# Mutating a minibinder against an archaeal DUF2226 domain-containing protein

Target, a DUF2226 domain-containing protein from Archaea: MGEKPIIDKRFNENIDIDKRVKEGSILARIYIEVQGNDKEAAKKALESTIFGNLLEERYIDLLSVRFFDIRKDKTGDFFSGVAEIKLLSRDFRWFVSIVMRYGPSAIEIIKPHNVNLSLDEMHSILADVSEISQSYASQIMALLKDDERRMLYQRIIGKANKNLI

Starting minibinder: SRRRKREIRRIRADLGFLAEALSSGDMSLDDIREAAVRLVREAVKEFVEADDERESFRLIPIMFKTVNFLRRVEDRQ

A model of the two together, with the target as the first chain:
Amino acid sequence: MGEKPIIDKRFNENIDIDKRVKEGSILARIYIEVQGNDKEAAKKALESTIFGNLLEERYIDLLSVRFFDIRKDKTGDFFSGVAEIKLLSRDFRWFVSIVMRYGPSAIEIIKPHNVNLSLDEMHSILADVSEISQSYASQIMALLKDDERRMLYQRIIGKANKNLI
Amino acid sequence: SRRRKREIRRIRADLGFLAEALSSGDMSLDDIREAAVRLVREAVKEFVEADDERESFRLIPIMFKTVNFLRRVEDRQ
């Protein structure tokens, strides 16, 4: 992405980033991909996700959003684009939650270079990951027809059985 | 595969459309919810039918994104 962004917005320019990082916050850059049936639809979908959802996250401070040119890919009928988001997350635990919920295609932690986690914090993060994953899986199973649920379960069990002994 | 990559892009595009509809109010919440449920089922189908573990791994976050969107719709109801 060496091209000029078509959206370049800045937020929270008065935040003392170095102080927040010393207090345990994570300064990061994430990249979110979008697709759409036309260029304007893709742009609107991205804006809705970022400004309608991510901006409203309680423990996240957006710092900048850069949205690059949306282009039709050579092999498909869809327009694709990438948003670069720079943000400050309250702590590493909340950042893990954001990553799981928004599914960025790429992540770069800018600061800090090291994070110390207590045993309790490690347990809490892993419990969050497990709970979020199980909650998503449970919701999926509840939405499926009987044959779809059976096929999904067999796919999961088949992989697990292949890895046993 | 080329077909599966196309389906992943379509699911993402449809999800983006529904996200815009939710934000703008152009569709009823019931209609958005119904469409979101279909997207979850379509993402699961692609996951089940994926030929190798790399494709399967790429589909897990897609399934999670569709479910997470469905939760946001349900929170609005």

All structures and binding outcomes here are computer predictions, not measurements.

## Step 1: Position 52

What follows from D to S at position 52, a binder loop residue that only grazes the target's R155?

Result: Computed binding is essentially unchanged, and the starting design remains the baseline. Serine sits just as loosely against R155, suggesting that the aspartate's charge contributes little.

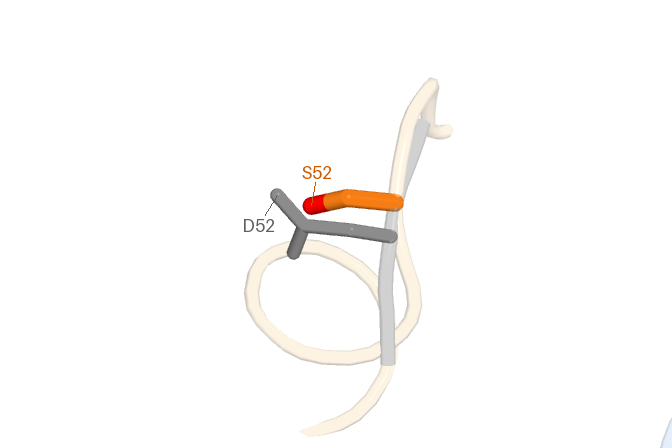
D to S at position 52, with no target residue near enough to draw; close-ups show the old side chain in gray, the new in orange and target residues in blue. These views use one predicted model apiece and draw its polar contacts as dashes; some don't hold up in repeat predictions, and the text doesn't count them.

## Step 2: Positions 16, 37 and 74

Binder G16 brushes target A45, V37 rests on L143, and E74 grazes Q139. What happens with G to A at position 16, V to L at position 37 and E to Q at position 74?

Result: Computed binding goes down, so the baseline stays. Binder A16 only skims target Q35, G36 and A45, L37 still meets L143, and Q74 has no lasting contact. The binder also loses hydrogen bonds to target K159 and G103, but no single mutation can be blamed.

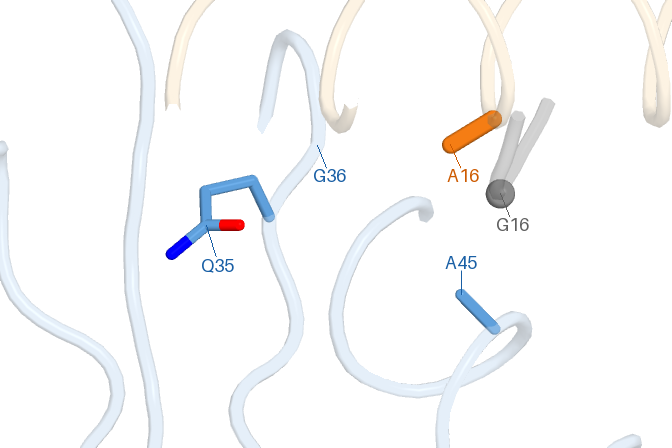
G to A at position 16, with target Q35, G36 and A45.

## Step 3: Position 16

Binder G16, in the first helix, hardly reaches target A45. How does G to T at position 16 fare?

Result: Computed binding goes up, and this design becomes the baseline. Threonine hydrogen-bonds to the backbone of target Q35 and nestles against G36, A41 and A45. Its hydroxyl and methyl groups plausibly suit this patch of accessible backbone and small side chains, at least in this design.

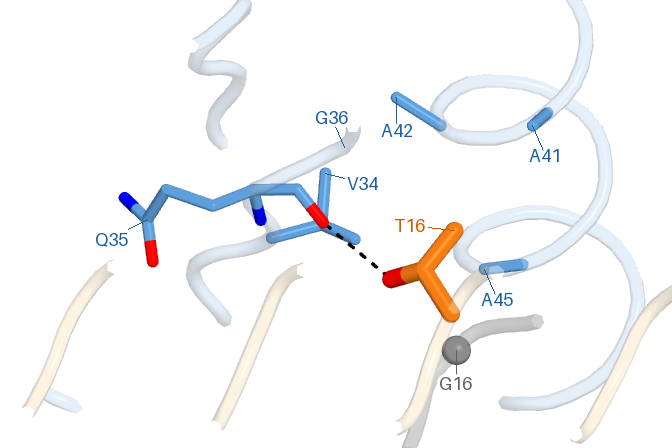
G to T at position 16, among target residues including Q35, G36, A41 and A45.

## Step 4: Position 19

In the baseline, binder A19 makes no lasting contact with the target. What does A to I at position 19 do?

Result: Computed binding goes up, and I19 joins T16 in the baseline. Isoleucine reaches target A45, while binder T16 shifts from A41 toward Q35 and A42. The longer hydrophobic side chain probably covers nonpolar surface that alanine leaves open.

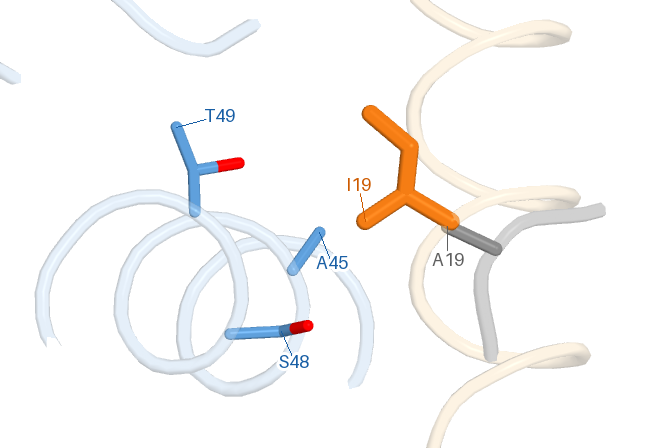
A to I at position 19, with target A45, S48 and T49.

## Step 5: Positions 20, 64 and 72

Binder E20 lies against target A41 and K44, F64 against Y136, and R72 against N53. What comes of E to S at position 20, F to I at position 64 and R to D at position 72?

Result: With the three together, computed binding goes up, and all enter the baseline. Binder S20 keeps the contact with target A41, I64 touches R101 as well as Y136, and D72 hydrogen-bonds to N53. Smaller side chains may let the surfaces fit more closely, though their separate contributions are unknown.

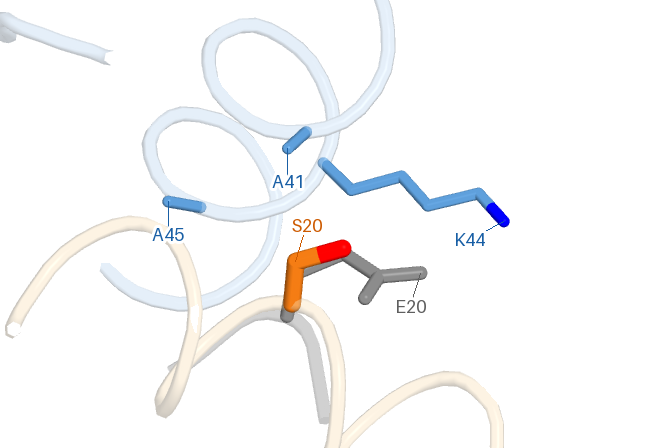
E to S at position 20, with target A41, K44 and A45.

## Step 6: Position 14

Binder D14 makes only glancing contact with target N37. Does D to E at position 14 matter?

Result: Computed binding holds level, and the baseline keeps D14. Glutamate finds no regular partner, so this position is probably peripheral.

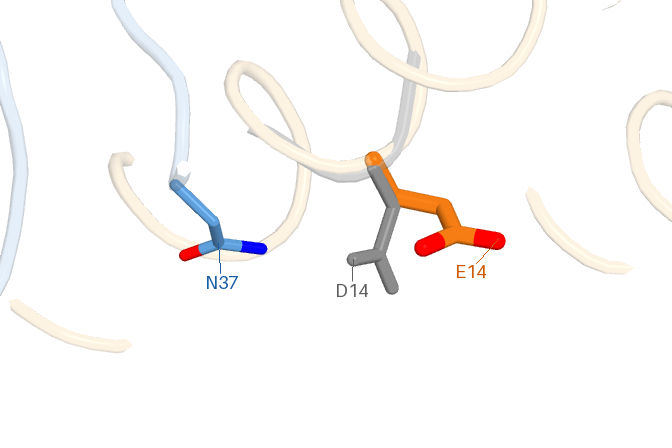
D to E at position 14, beside target N37.

## Step 7: Position 53

Binder E53, in the third helix, leans on target K159 and forms a salt bridge with it. What is the effect of E to Y at position 53?

Result: There is little change in computed binding, and E53 stays. Tyrosine loses the bridge without gaining another stable contact. The ion pair may be worth little because water competes for both charges.

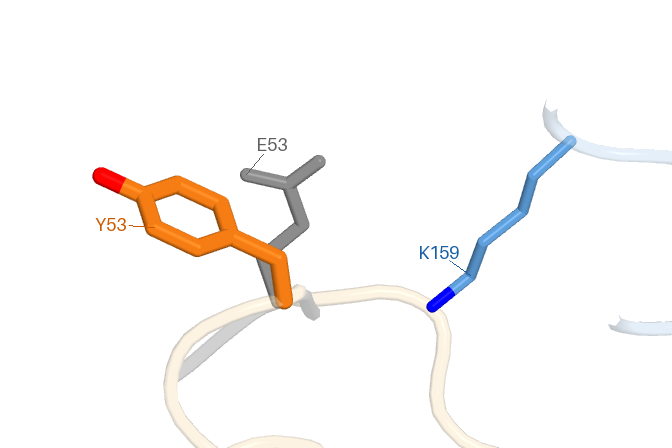
E to Y at position 53, beside target K159.

## Step 8: Position 67

Binder V67, also in the third helix, sits against target Y136 and Q139. How does the design respond to V to E at position 67?

Result: Computed binding goes down, and valine is retained. Glutamate touches both of those residues plus I140, while binder M63 loses its contact with I140 and I64 its contact with R101. The likely cost is placing a charge on a largely hydrophobic surface without a compensating partner.

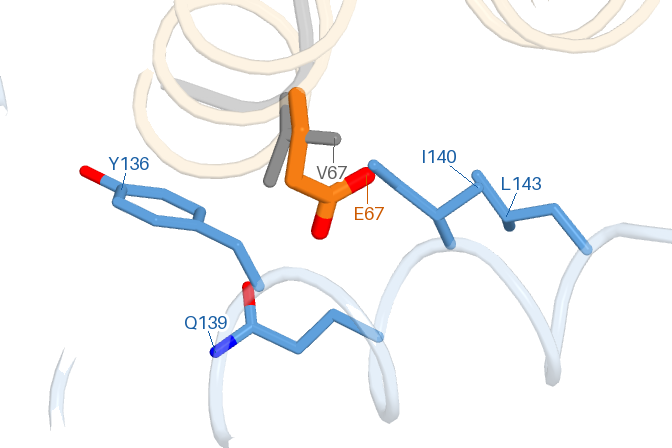
V to E at position 67, with target Y136, Q139, I140 and L143.

## Step 9: Position 16

Binder T16 now touches target V34, Q35, G36, A42 and A45, and hydrogen-bonds to the Q35 backbone. What happens on reverting it, T to G at position 16?

Result: Computed binding stays about the same, and the baseline keeps T16. Glycine merely skims target Q35, A41 and A45, so the contacts do not explain the outcome. Threonine's benefit in step 3 seems to depend on context, and the mutations adopted since may make it dispensable.

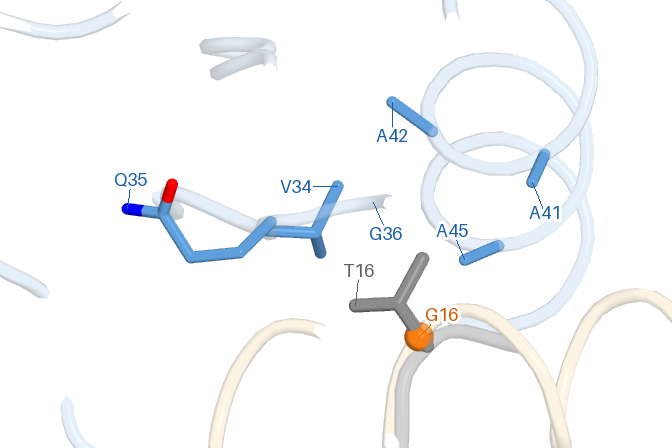
T to G at position 16, among target V34, Q35, G36, A41, A42 and A45.

## Step 10: Position 49

Binder E49, in the second helix, only brushes target R155. What does E to D at position 49 bring?

Result: No real shift appears in computed binding, so E49 remains. The shorter aspartate has no persistent contact, but there is probably little here to lose.

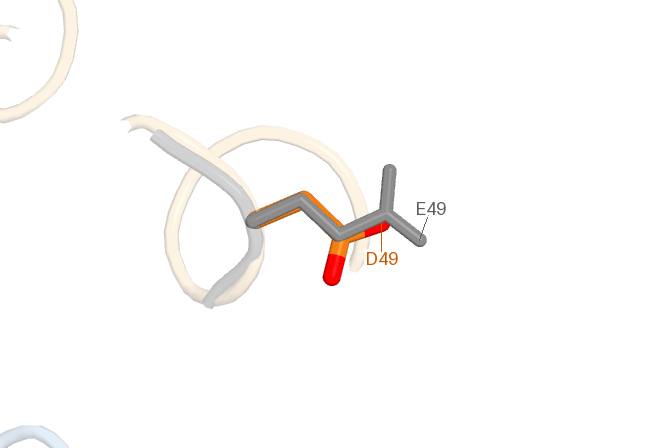
E to D at position 49, with no target residue within drawing range.

## Step 11: Position 41

Binder R41, in the second helix, hydrogen-bonds to the backbone of target L143, lies along the similarly charged K145, and forms a salt bridge with E148. What about R to N at position 41?

Result: Computed binding goes down sharply, and the baseline keeps arginine. Asparagine preserves the backbone hydrogen bond and touches target L144, but loses K145 and E148. Arginine's reach and positive charge therefore appear important, outweighing any repulsion from K145.

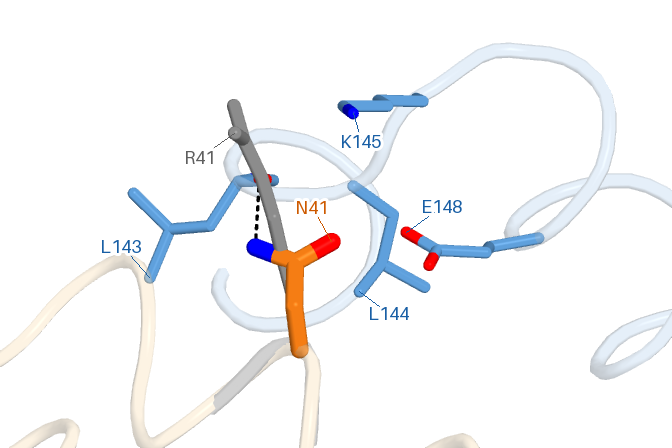
R to N at position 41, with target L143, L144, K145 and E148.

## Step 12: Position 70

Binder L70 rests on target L143. How does L to I at position 70 compare?

Result: Computed binding barely moves, and L70 is kept. Isoleucine only grazes target L143, which suggests that close contact from this position is optional.

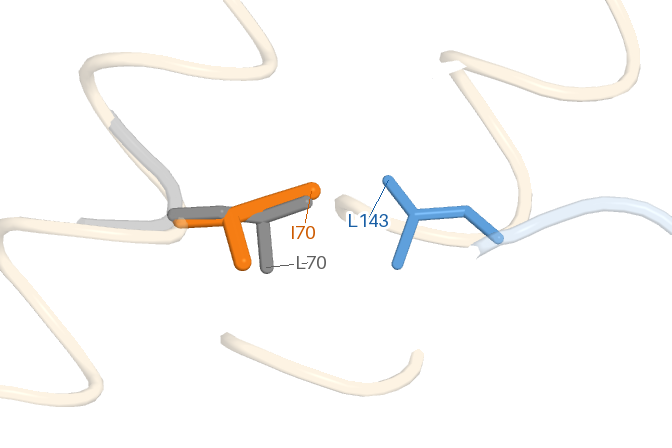
L to I at position 70, beside target L143.

## Step 13: Position 9

Binder R9, in the first helix, lies across target Q35 and F78 and forms a salt bridge with D77. What follows from R to M at position 9?

Result: The mutation leaves computed binding about level, and R9 stays. Methionine cannot form the bridge but still covers target Q35 and F78. A long, flexible side chain seems sufficient here, even uncharged.

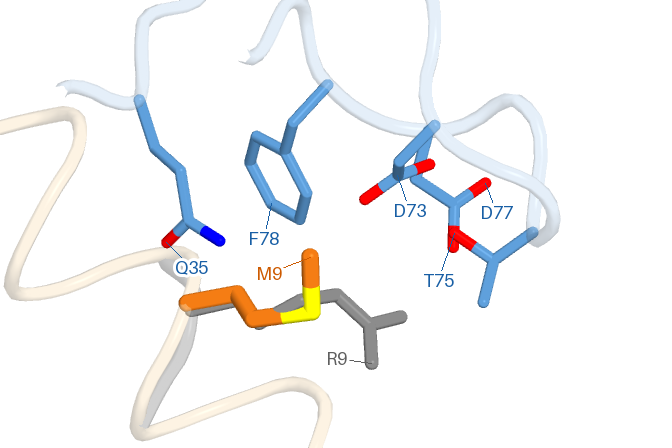
R to M at position 9, with target Q35, D73, T75, D77 and F78.

## Step 14: Positions 40, 53 and 68

Binder V40 touches target L143, E53 pairs with K159, and N68 hydrogen-bonds to Y136 and the R101 backbone. What happens with V to Y at position 40, E to Q at position 53 and N to Q at position 68?

Result: Computed binding goes down steeply, and none is adopted. Binder Y40 spreads over target I140, L143 and L144, Q53 lets go of K159, and Q68 keeps Y136 but loses the R101 bond. Step 7 makes position 53 an unlikely cause. Crowding by tyrosine or the lost backbone bond could be responsible, but neither is isolated.

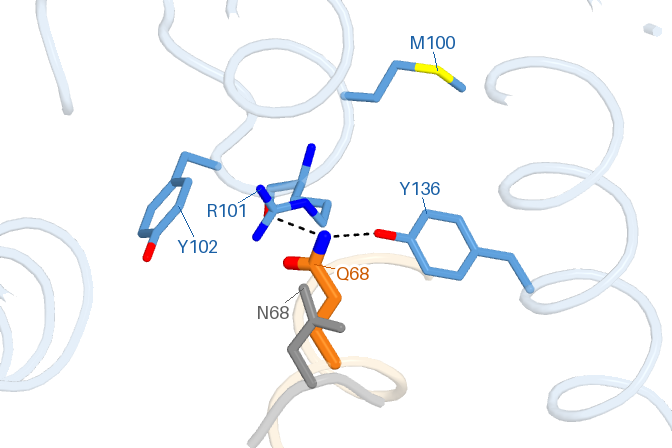
N to Q at position 68, with target M100, R101, Y102 and Y136.

## Step 15: Positions 9, 50 and 68

Binder R9 contacts target Q35, F78 and D77, the A50 backbone hydrogen-bonds to R155, and N68 links R101 and Y136. What comes of R to K at position 9, A to D at position 50 and N to K at position 68?

Result: Computed binding goes down, leaving the baseline in place. Binder K9 keeps target Q35 and F78 while switching its salt bridge to D73, and D50 preserves the backbone bond. Binder K68 loses asparagine's hydrogen bonds and puts a positive charge against target R101. That makes it a plausible cause, though the other mutations may contribute.

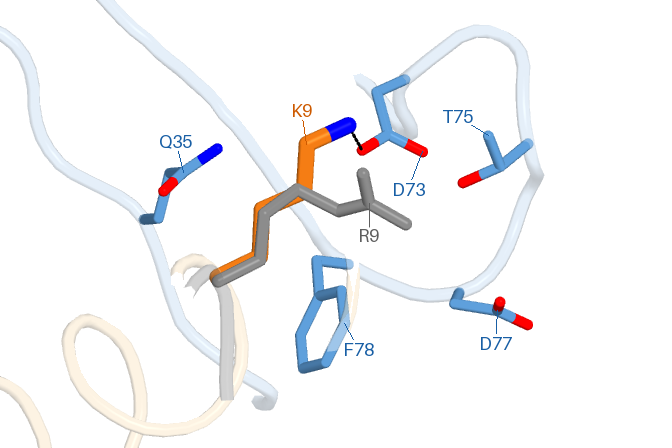
R to K at position 9, with target Q35, D73, T75, D77 and F78.

## The final design

The best design is the baseline from step 5, carrying T16, I19, S20, I64 and D72. Its interface is confidently predicted, and its computed binding is far above that of the start.

Final sequence: SRRRKREIRRIRADLTFLISALSSGDMSLDDIREAAVRLVREAVKEFVEADDERESFRLIPIMIKTVNFLRDVEDRQ

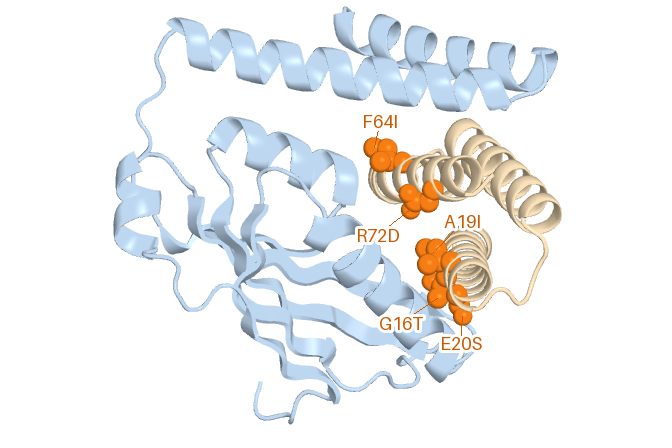
The final complex, with the target in pale blue, the binder in pale orange and side chains that differ from the start as orange spheres.

## What does this target want from a binder?

The predictions most clearly favor a long, positive side chain at binder position 41 to reach target E148, and a nonpolar one at 67 against Y136. On the first helix they favor isoleucine at 19 over target A45, with threonine at 16 helpful in some contexts. Binder S20, I64 and D72 are supported only as a group.

The modelled interface also rests on hydrophobic binder residues V40, V44, F47 and V48 along target L143, L144, M151 and L152, and on backbone hydrogen bonds to R155. Binder N68 looks worth preserving for its bonds to target R101 and Y136, although it is never mutated alone.

The predictions argue against asparagine at 41 and glutamate at 67, and more tentatively against bulk at 40 or longer side chains at 68. Binder positions 9, 14, 49, 52, 53 and 70 tolerate the single mutations tried, so a salt bridge at 9 or 53 appears optional.